# Editing a minibinder against a DUF6586 family protein

The target was a DUF6586 family protein from Thalassolituus.

Target sequence: MPPWLGQTNHKLYQARLVLDKARQCSDDAVLQDALETSALYLTHDAYISYLNELYELAGGSSMVSSLDEAMEQTRLIIGEMRELDSVRRDSFGWLATLLRQVEECRRPQQSKPRATEPAPAKLIALAAVSDNTERGEEIAGWRQSLSDLIDRQRENRQES

Starting binder: SLSSLSRARRKAILRVLLQAYRRGNLRRKHVALMREILENPDDEEVDDEEYREQREEARRIVEAYEEHRRRQAAQ

A model of the two together, with the target as the first chain:
Amino acid sequence: MPPWLGQTNHKLYQARLVLDKARQCSDDAVLQDALETSALYLTHDAYISYLNELYELAGGSSMVSSLDEAMEQTRLIIGEMRELDSVRRDSFGWLATLLRQVEECRRPQQSKPRATEPAPAKLIALAAVSDNTERGEEIAGWRQSLSDLIDRQRENRQES
Amino acid sequence: SLSSLSRARRKAILRVLLQAYRRGNLRRKHVALMREILENPDDEEVDDEEYREQREEARRIVEAYEEHRRRQAAQ
Repeated sequence: MPPWLGQTNHKLYQARLVLDKARQCSDDAVLQDALETSALYLTHDAYISYLNELYELAGGSSMVSSLDEAMEQTRLIIGEMRELDSVRRDSFGWLATLLRQVEECRRPQQSKPRATEPAPAKLIALAAVSDNTERGEEIAGWRQSLSDLIDRQRENRQES
Repeated sequence: SLSSLSRARRKAILRVLLQAYRRGNLRRKHVALMREILENPDDEEVDDEEYREQREEARRIVEAYEEHRRRQAAQ
């Protein structure tokens, strides 16, 4: 079994490095988008790695690829898994948003809206808001929230 | 107001709002707009399966937003 703790830390570190580089690429939108997407996937990899860290603590011996799988495959759902599930159930929270973004980025690019659809002034304003130029900082926030949760759960285990 | 727009335009707006949700860009004002679309009586019982599914997804999103607000208020 690979040391999941080390991989979790490595993926979080890689995500931070890539986000730092993305901040430096404001003059190349294509590269910046690629770096931000890479940081998103690295952050998700850290999350999956941490799930395996927890699965191993709960007595699991195989690899899991989702929180649902980890909770279904383990005989004893430990408190850390329950907390992650509670955090994920907030659809507007950082974890649910992170997971939704990963799914969105993996989906094939959707067809552009056809020219026959109306484009009222409100629709144009909404489209401008949907082109979020702060994407890198949002991903950095999700990464930090994940890192903070992991640190707190690890710290709690050491204190018991 | 959204009641003065055609159903096709309300559907287009809803699709953009659903995309904003998937991107993590849905803010309070967007949820309010989504709710206004959902409360429009002209769109009840429409014969457009795609729009019905979009409206049902939107209802779940509005409910989740209200739950998020309650969790924040409890902190």

All structures and effects on binding described here are a model's predictions, not measurements.

## Round 1: V16L

Binder V16, in the first helix, rested on target L123. Against the starting design, V16L ranked about equally for predicted binding and was not kept. The leucine lay on target A128 instead, apparently trading one small nonpolar contact for another.

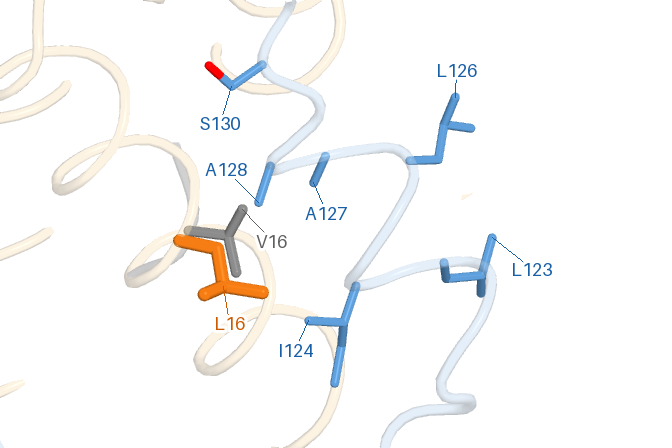
V16L near target L123 and A128, with the old side chain gray, the new one orange and target residues blue. Throughout, dashed lines are the polar contacts of just the one model drawn; some don't hold up in repeat predictions, and the text doesn't count them.

## Round 2: Y21E, N25Q, A64S

Binder Y21, in the first helix, lay against target F92 and R100, hydrogen bonding to R100 through both side chain and backbone. N25, in the following loop, bonded to target N132 and the S130 backbone, while third-helix A64 touched target F92.

The triple edit was a predicted regression from the starting design. The model could not place it reliably. Two edits put polar groups beside the target phenylalanine, a plausible cost, but their effects could not be separated.

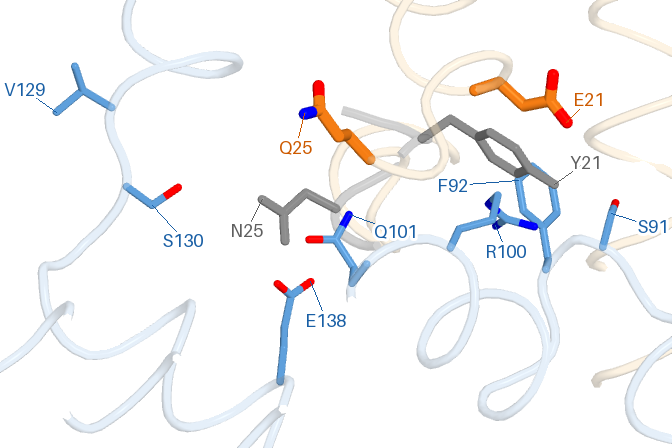
Y21E and N25Q with target F92, R100 and S130.

## Round 3: Y21F, R27H, R71N

Here Y21, the binder's partner for target F92 and R100, changed along with two arginines. Loop residue R27 formed a salt bridge with target E138, and third-helix R71 leaned on target D90.

The model expected binding to fall, and offered no dependable pose. Losing the tyrosine hydroxyl or either positive charge near a target acid could have been responsible.

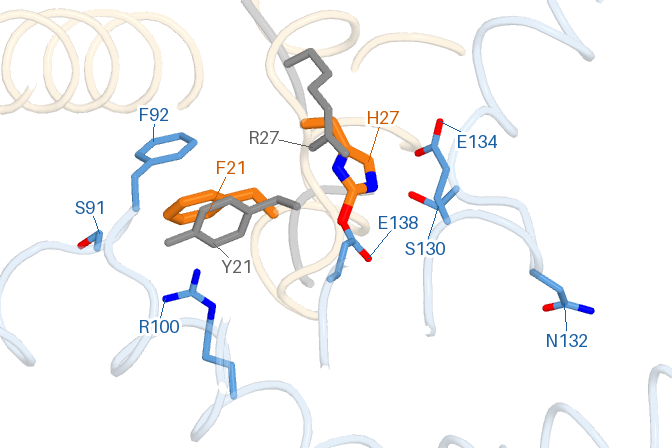
Y21F and R27H with target F92, R100 and E138.

## Round 4: R9Q, A12Q, V16L

These positions ran along one face of the binder's first helix. R9 touched target P118, A12 grazed target P118 and L123, and V16 sat on target L123.

The variant ranked above the starting design for predicted binding and became the best design so far. The pose shifted, with Q9 lying along target E117, P118 and A119 and bonding to the P118 backbone. Q12 bonded to the target A119 backbone, and L16 reached target I124, A127 and A128.

Glutamine amides suit a loop whose backbone groups are free to take partners. Since V16L alone had been neutral, the gain probably required one or both glutamines.

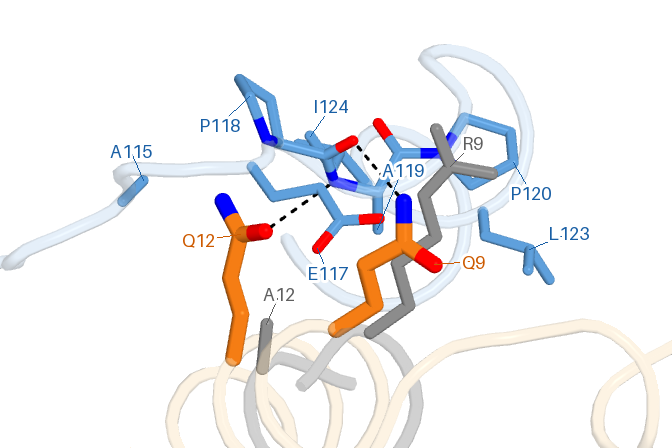
R9Q and A12Q beside target E117, P118 and A119.

## Round 5: Q12K

Binder Q12 held a hydrogen bond to the backbone of target A119. Q12K was a predicted step back from the best design so far, and its placement was uncertain. Lysine is longer, charged and unable to accept a hydrogen bond, so it probably could not reproduce the amide's fit.

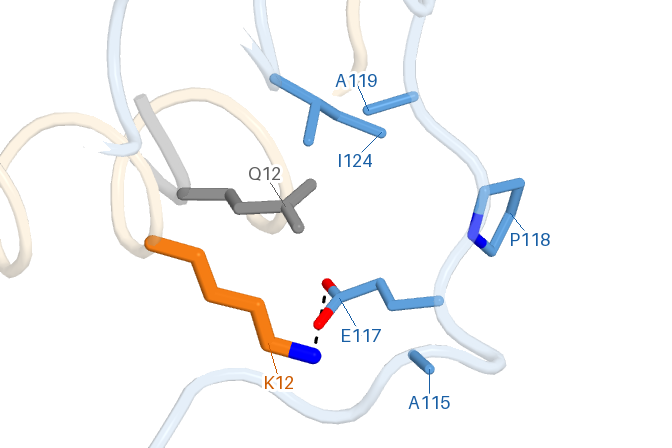
Q12K with target A115, P118 and A119.

## Round 6: L26P

Binder L26, in the loop after the first helix, touched target F92. For L26P, the model expected weaker binding. No trustworthy pose emerged, but proline may have distorted the loop while removing some nonpolar surface.

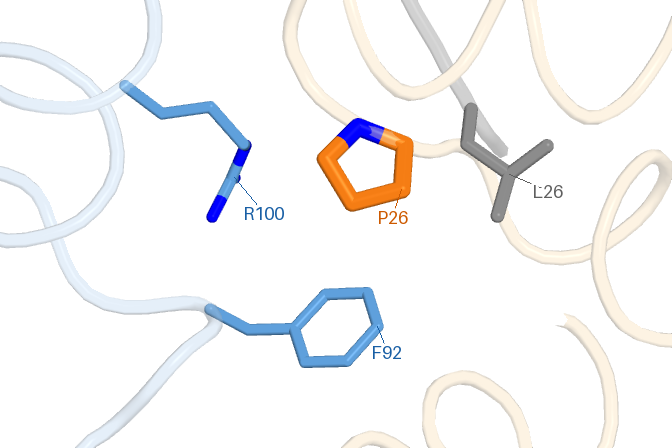
L26P near target F92 and R100.

## Round 7: A20I, Y21H, R23F

At the end of the binder's first helix, A20 brushed target A127 and Y21 engaged target F92 and R100. R23 lay against target E104, its backbone bonded to target Q101.

Compared with the best design so far, this variant ranked far lower for predicted binding. Without a reliable pose, crowding at position 20, a smaller ring at 21 and lost charge at 23 all remained possible causes.

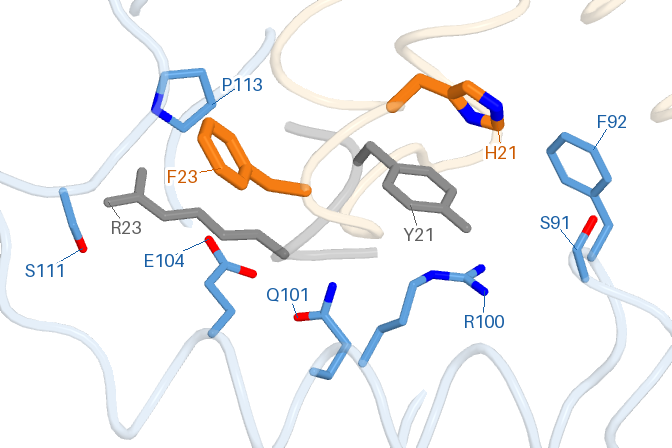
Y21H and R23F with target F92, R100, Q101 and E104.

## Round 8: K29D

Binder K29, in the second helix, rested on target L126. K29D was a predicted improvement and was carried forward.

The aspartate made no lasting target contact. Elsewhere, binder R15 met target K112, and binder R22 came near the like-charged target R107, which hardly explained a gain. An acid near the start of a helix can stabilize it, so the benefit may have been indirect.

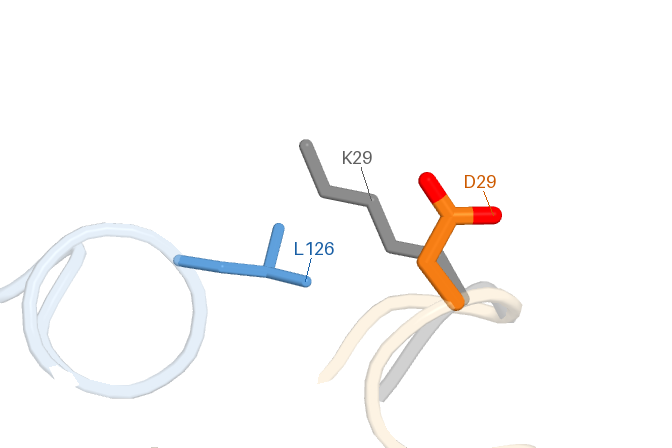
K29D beside target L126.

## Round 9: L16P, R23K, Y65M

Binder L16 covered target I124, A127 and A128, and the R23 backbone bonded to target Q101. Third-helix Y65 pressed on target F92.

The model expected binding to drop sharply and could not settle on a pose. A proline in the middle of the main contact helix was the obvious suspect, though the other two edits could also have contributed.

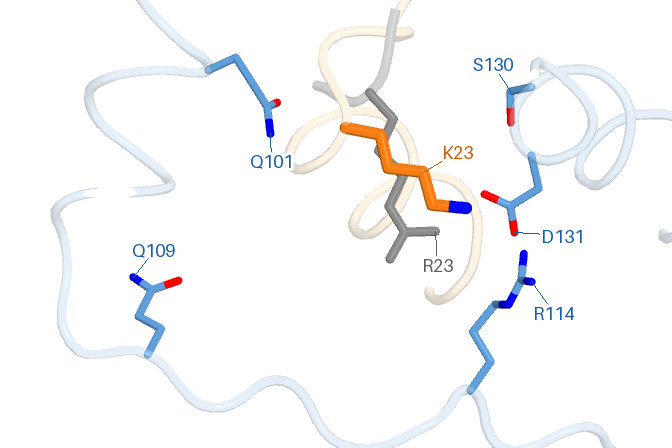
R23K with target Q101, R114 and S130.

## Round 10: H30Q

Binder H30, in the second helix, hydrogen bonded to the backbone of target L126. H30Q ranked higher for predicted binding and became the best design so far.

Glutamine kept that bond. Binder R23 now touched target V129, the G24 backbone bonded to target R100, and N25 gained a bond to the target F92 backbone while losing one to target N132. Binder R22 also moved away from target R107. Perhaps the more flexible side chain let the neighboring loop settle.

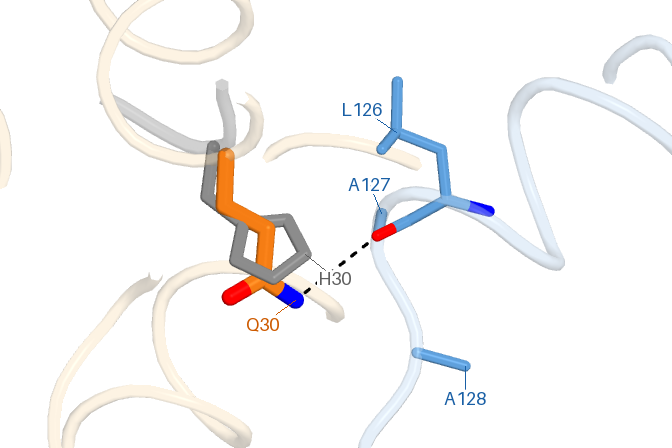
H30Q with target L126, A127 and A128.

## Round 11: R15I, D29R, R71E

Binder R15, in the first helix, touched target P113, and D29 by now rested on target L126. R71 had formed a salt bridge with target D90.

The combination was a predicted regression from the best design so far. I15 and R29 retained their partners, but E71 put a negative charge beside target D90. That repulsion was a likely cost, as was giving up the favorable aspartate at 29.

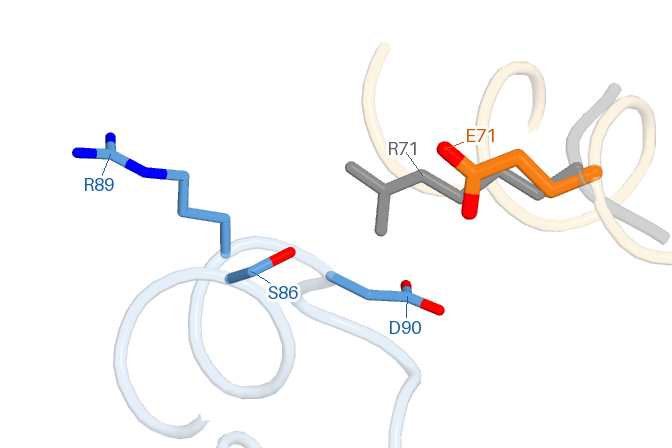
R71E near target S86, R89 and D90.

## Round 12: I13L, L18F, R27K

In the binder's first helix, I13 sat against target A119, L123 and I124, while L18 had no persistent target contact. R27 bonded to the target L126 backbone.

The model expected binding to rise, and all three edits were kept. L13 held the same partners, F18 stayed clear of the target, and K27 only skimmed target S130. However, binder Q12 gained a bond to the target P113 backbone and contact with target A115, while binder L16 reached target P113. Leucine favors helices more than isoleucine does and may have improved the seating, but no edit was isolated.

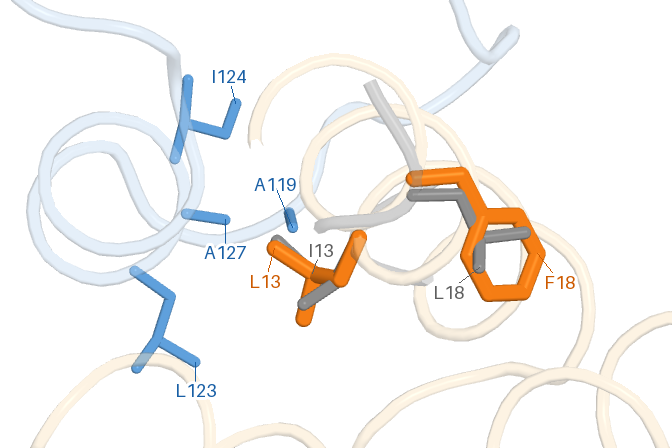
I13L and L18F with target A119, L123 and I124.

## Round 13: L16I, Q19L, R71K

Binder L16 spanned target P113, I124, A127 and A128. One turn along, Q19 touched target P113 and bonded to the target S111 backbone, while R71 lay on target D90.

Against the best design so far, the variant ranked much lower for predicted binding. The pose shifted, I16 moved onto target A119, L123 and I124, and binder Q9 lost target P118. L19 and K71 only grazed target E104 and D90, respectively. Losing an amide and changing the branching at 16 may together have released the target loop.

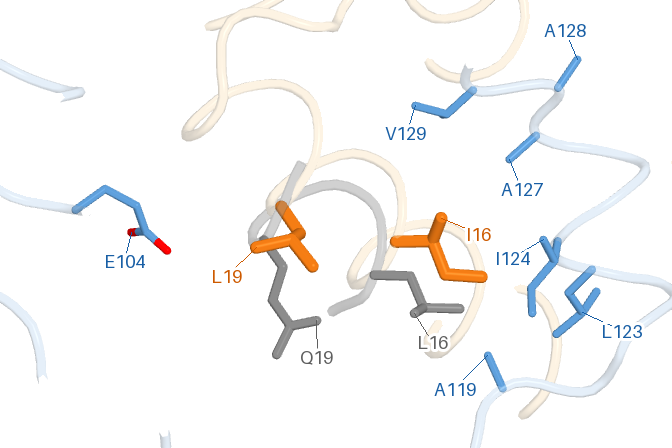
L16I and Q19L with target E104, A119, L123 and I124.

## Round 14: Y21F

Binder Y21 still contacted target F92 and made both its hydrogen bonds to target R100. Y21F alone was a predicted step down from the best design so far.

The ring contacts and backbone bond survived, but the side-chain bond disappeared. The pose also shifted, taking binder L5 off target P120 and binder Q9 off target P118. The hydroxyl therefore seemed to help position the whole helix.

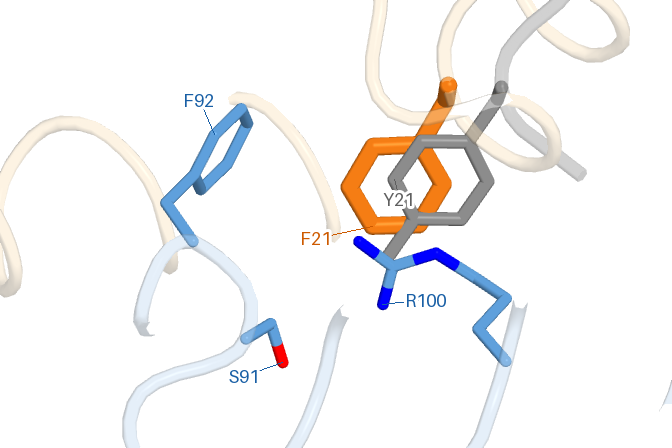
Y21F with target S91, F92 and R100.

## Round 15: R23L

Binder R23 lay across target E104 and V129, with its backbone bonded to target Q101. For R23L, the model expected a large fall in binding.

Only the backbone bond remained, and the shifted binder again lost target P118 and P120. Arginine's reach and its charge near target E104 probably both mattered. The earlier phenylalanine and lysine variants were consistent with a preference for arginine, although each carried other edits.

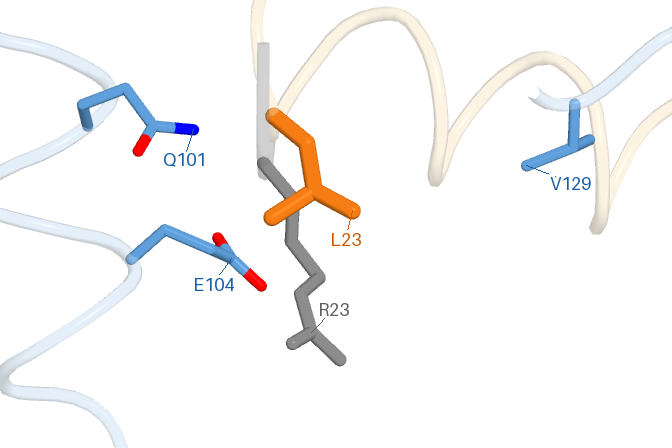
R23L with target Q101, E104 and V129.

## Round 16: Y21K

This edit again replaced the binder tyrosine that bridged target F92 and R100. Y21K ranked below the best design so far for predicted binding.

Lysine still touched target F92, kept the backbone bond to target R100 and added a bond to the target S91 backbone. But it set a positive charge beside that arginine, and the pose moved. Neither replacement tested alone supplied both a ring and a hydroxyl, which may explain the preference for tyrosine.

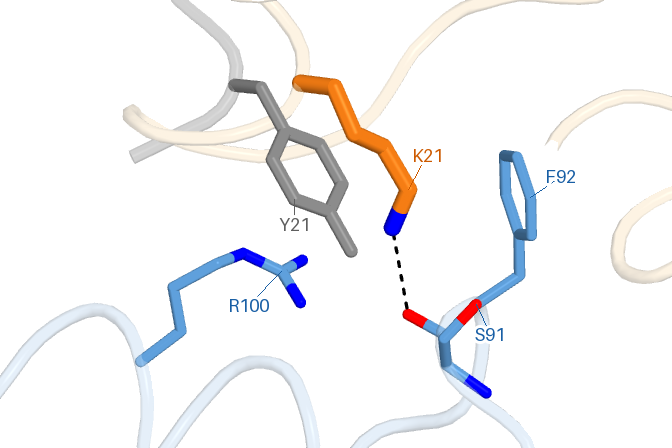
Y21K with target S91, F92 and R100.

## Round 17: Q12A, L13I, L16A

Binder Q12 bonded to the backbones of target P113 and A119. L13 covered target A119, L123 and I124, and L16 covered target P113, I124, A127 and A128.

The result was a large predicted regression from the best design so far. Neither alanine held a target contact, and I13 just reached target L123. New salt bridges from binder R23 to target E104 and binder K27 to target E138 apparently could not make up for stripping this helix face.

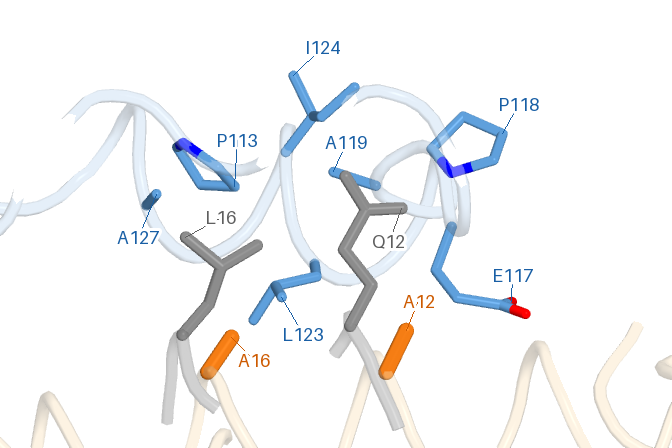
Q12A and L16A with target P113, A119, I124 and A127.

## The final design

The best design came from round 12 and carried R9Q, A12Q, I13L, V16L, L18F, R27K, K29D and H30Q. It ranked far above the start for predicted binding, with a confidently modelled interface.

Final binder: SLSSLSRAQRKQLLRLLFQAYRRGNLKRDQVALMREILENPDDEEVDDEEYREQREEARRIVEAYEEHRRRQAAQ

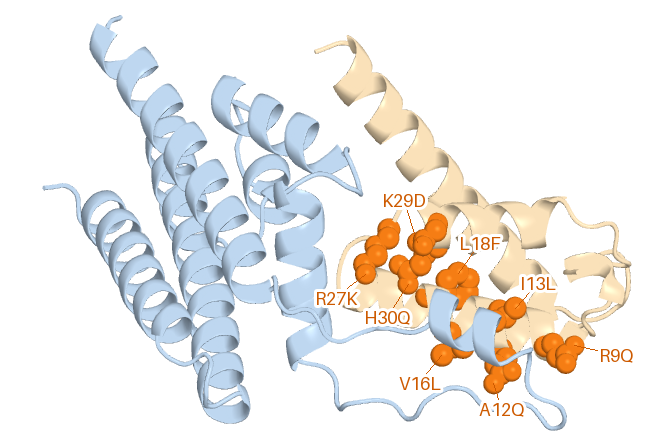
The whole final complex, with the target pale blue, the binder pale orange and side chains that differ from the start as orange spheres.

## What this target wants

The predictions favor a first helix with glutamines at binder positions 9, 12 and 19, bonding to the backbone of the target loop from S111 to A119. Beside them, binder leucines 13, 16 and 17 cover the nonpolar target stretch from L123 to A128. Several of these choices were tested only in combination, and L17 was never varied.

The clearest single-position preferences were for binder Y21 against target F92 and R100, and binder R23 across target E104 and V129. The model also preferred glutamine at binder position 30, bonded to the target L126 backbone, and aspartate at 29, for less clear reasons. In the third helix, binder I61, A64, Y65 and H68 surround target F92, while H68 and R71 meet target D90.

The predictions argue against proline in the contact helix or the following loop, lysine at binder position 12, and shrinking positions 12 and 16 together. They also suggest avoiding a positive side chain at 21, beside target R100, or a negative one at 71, beside target D90.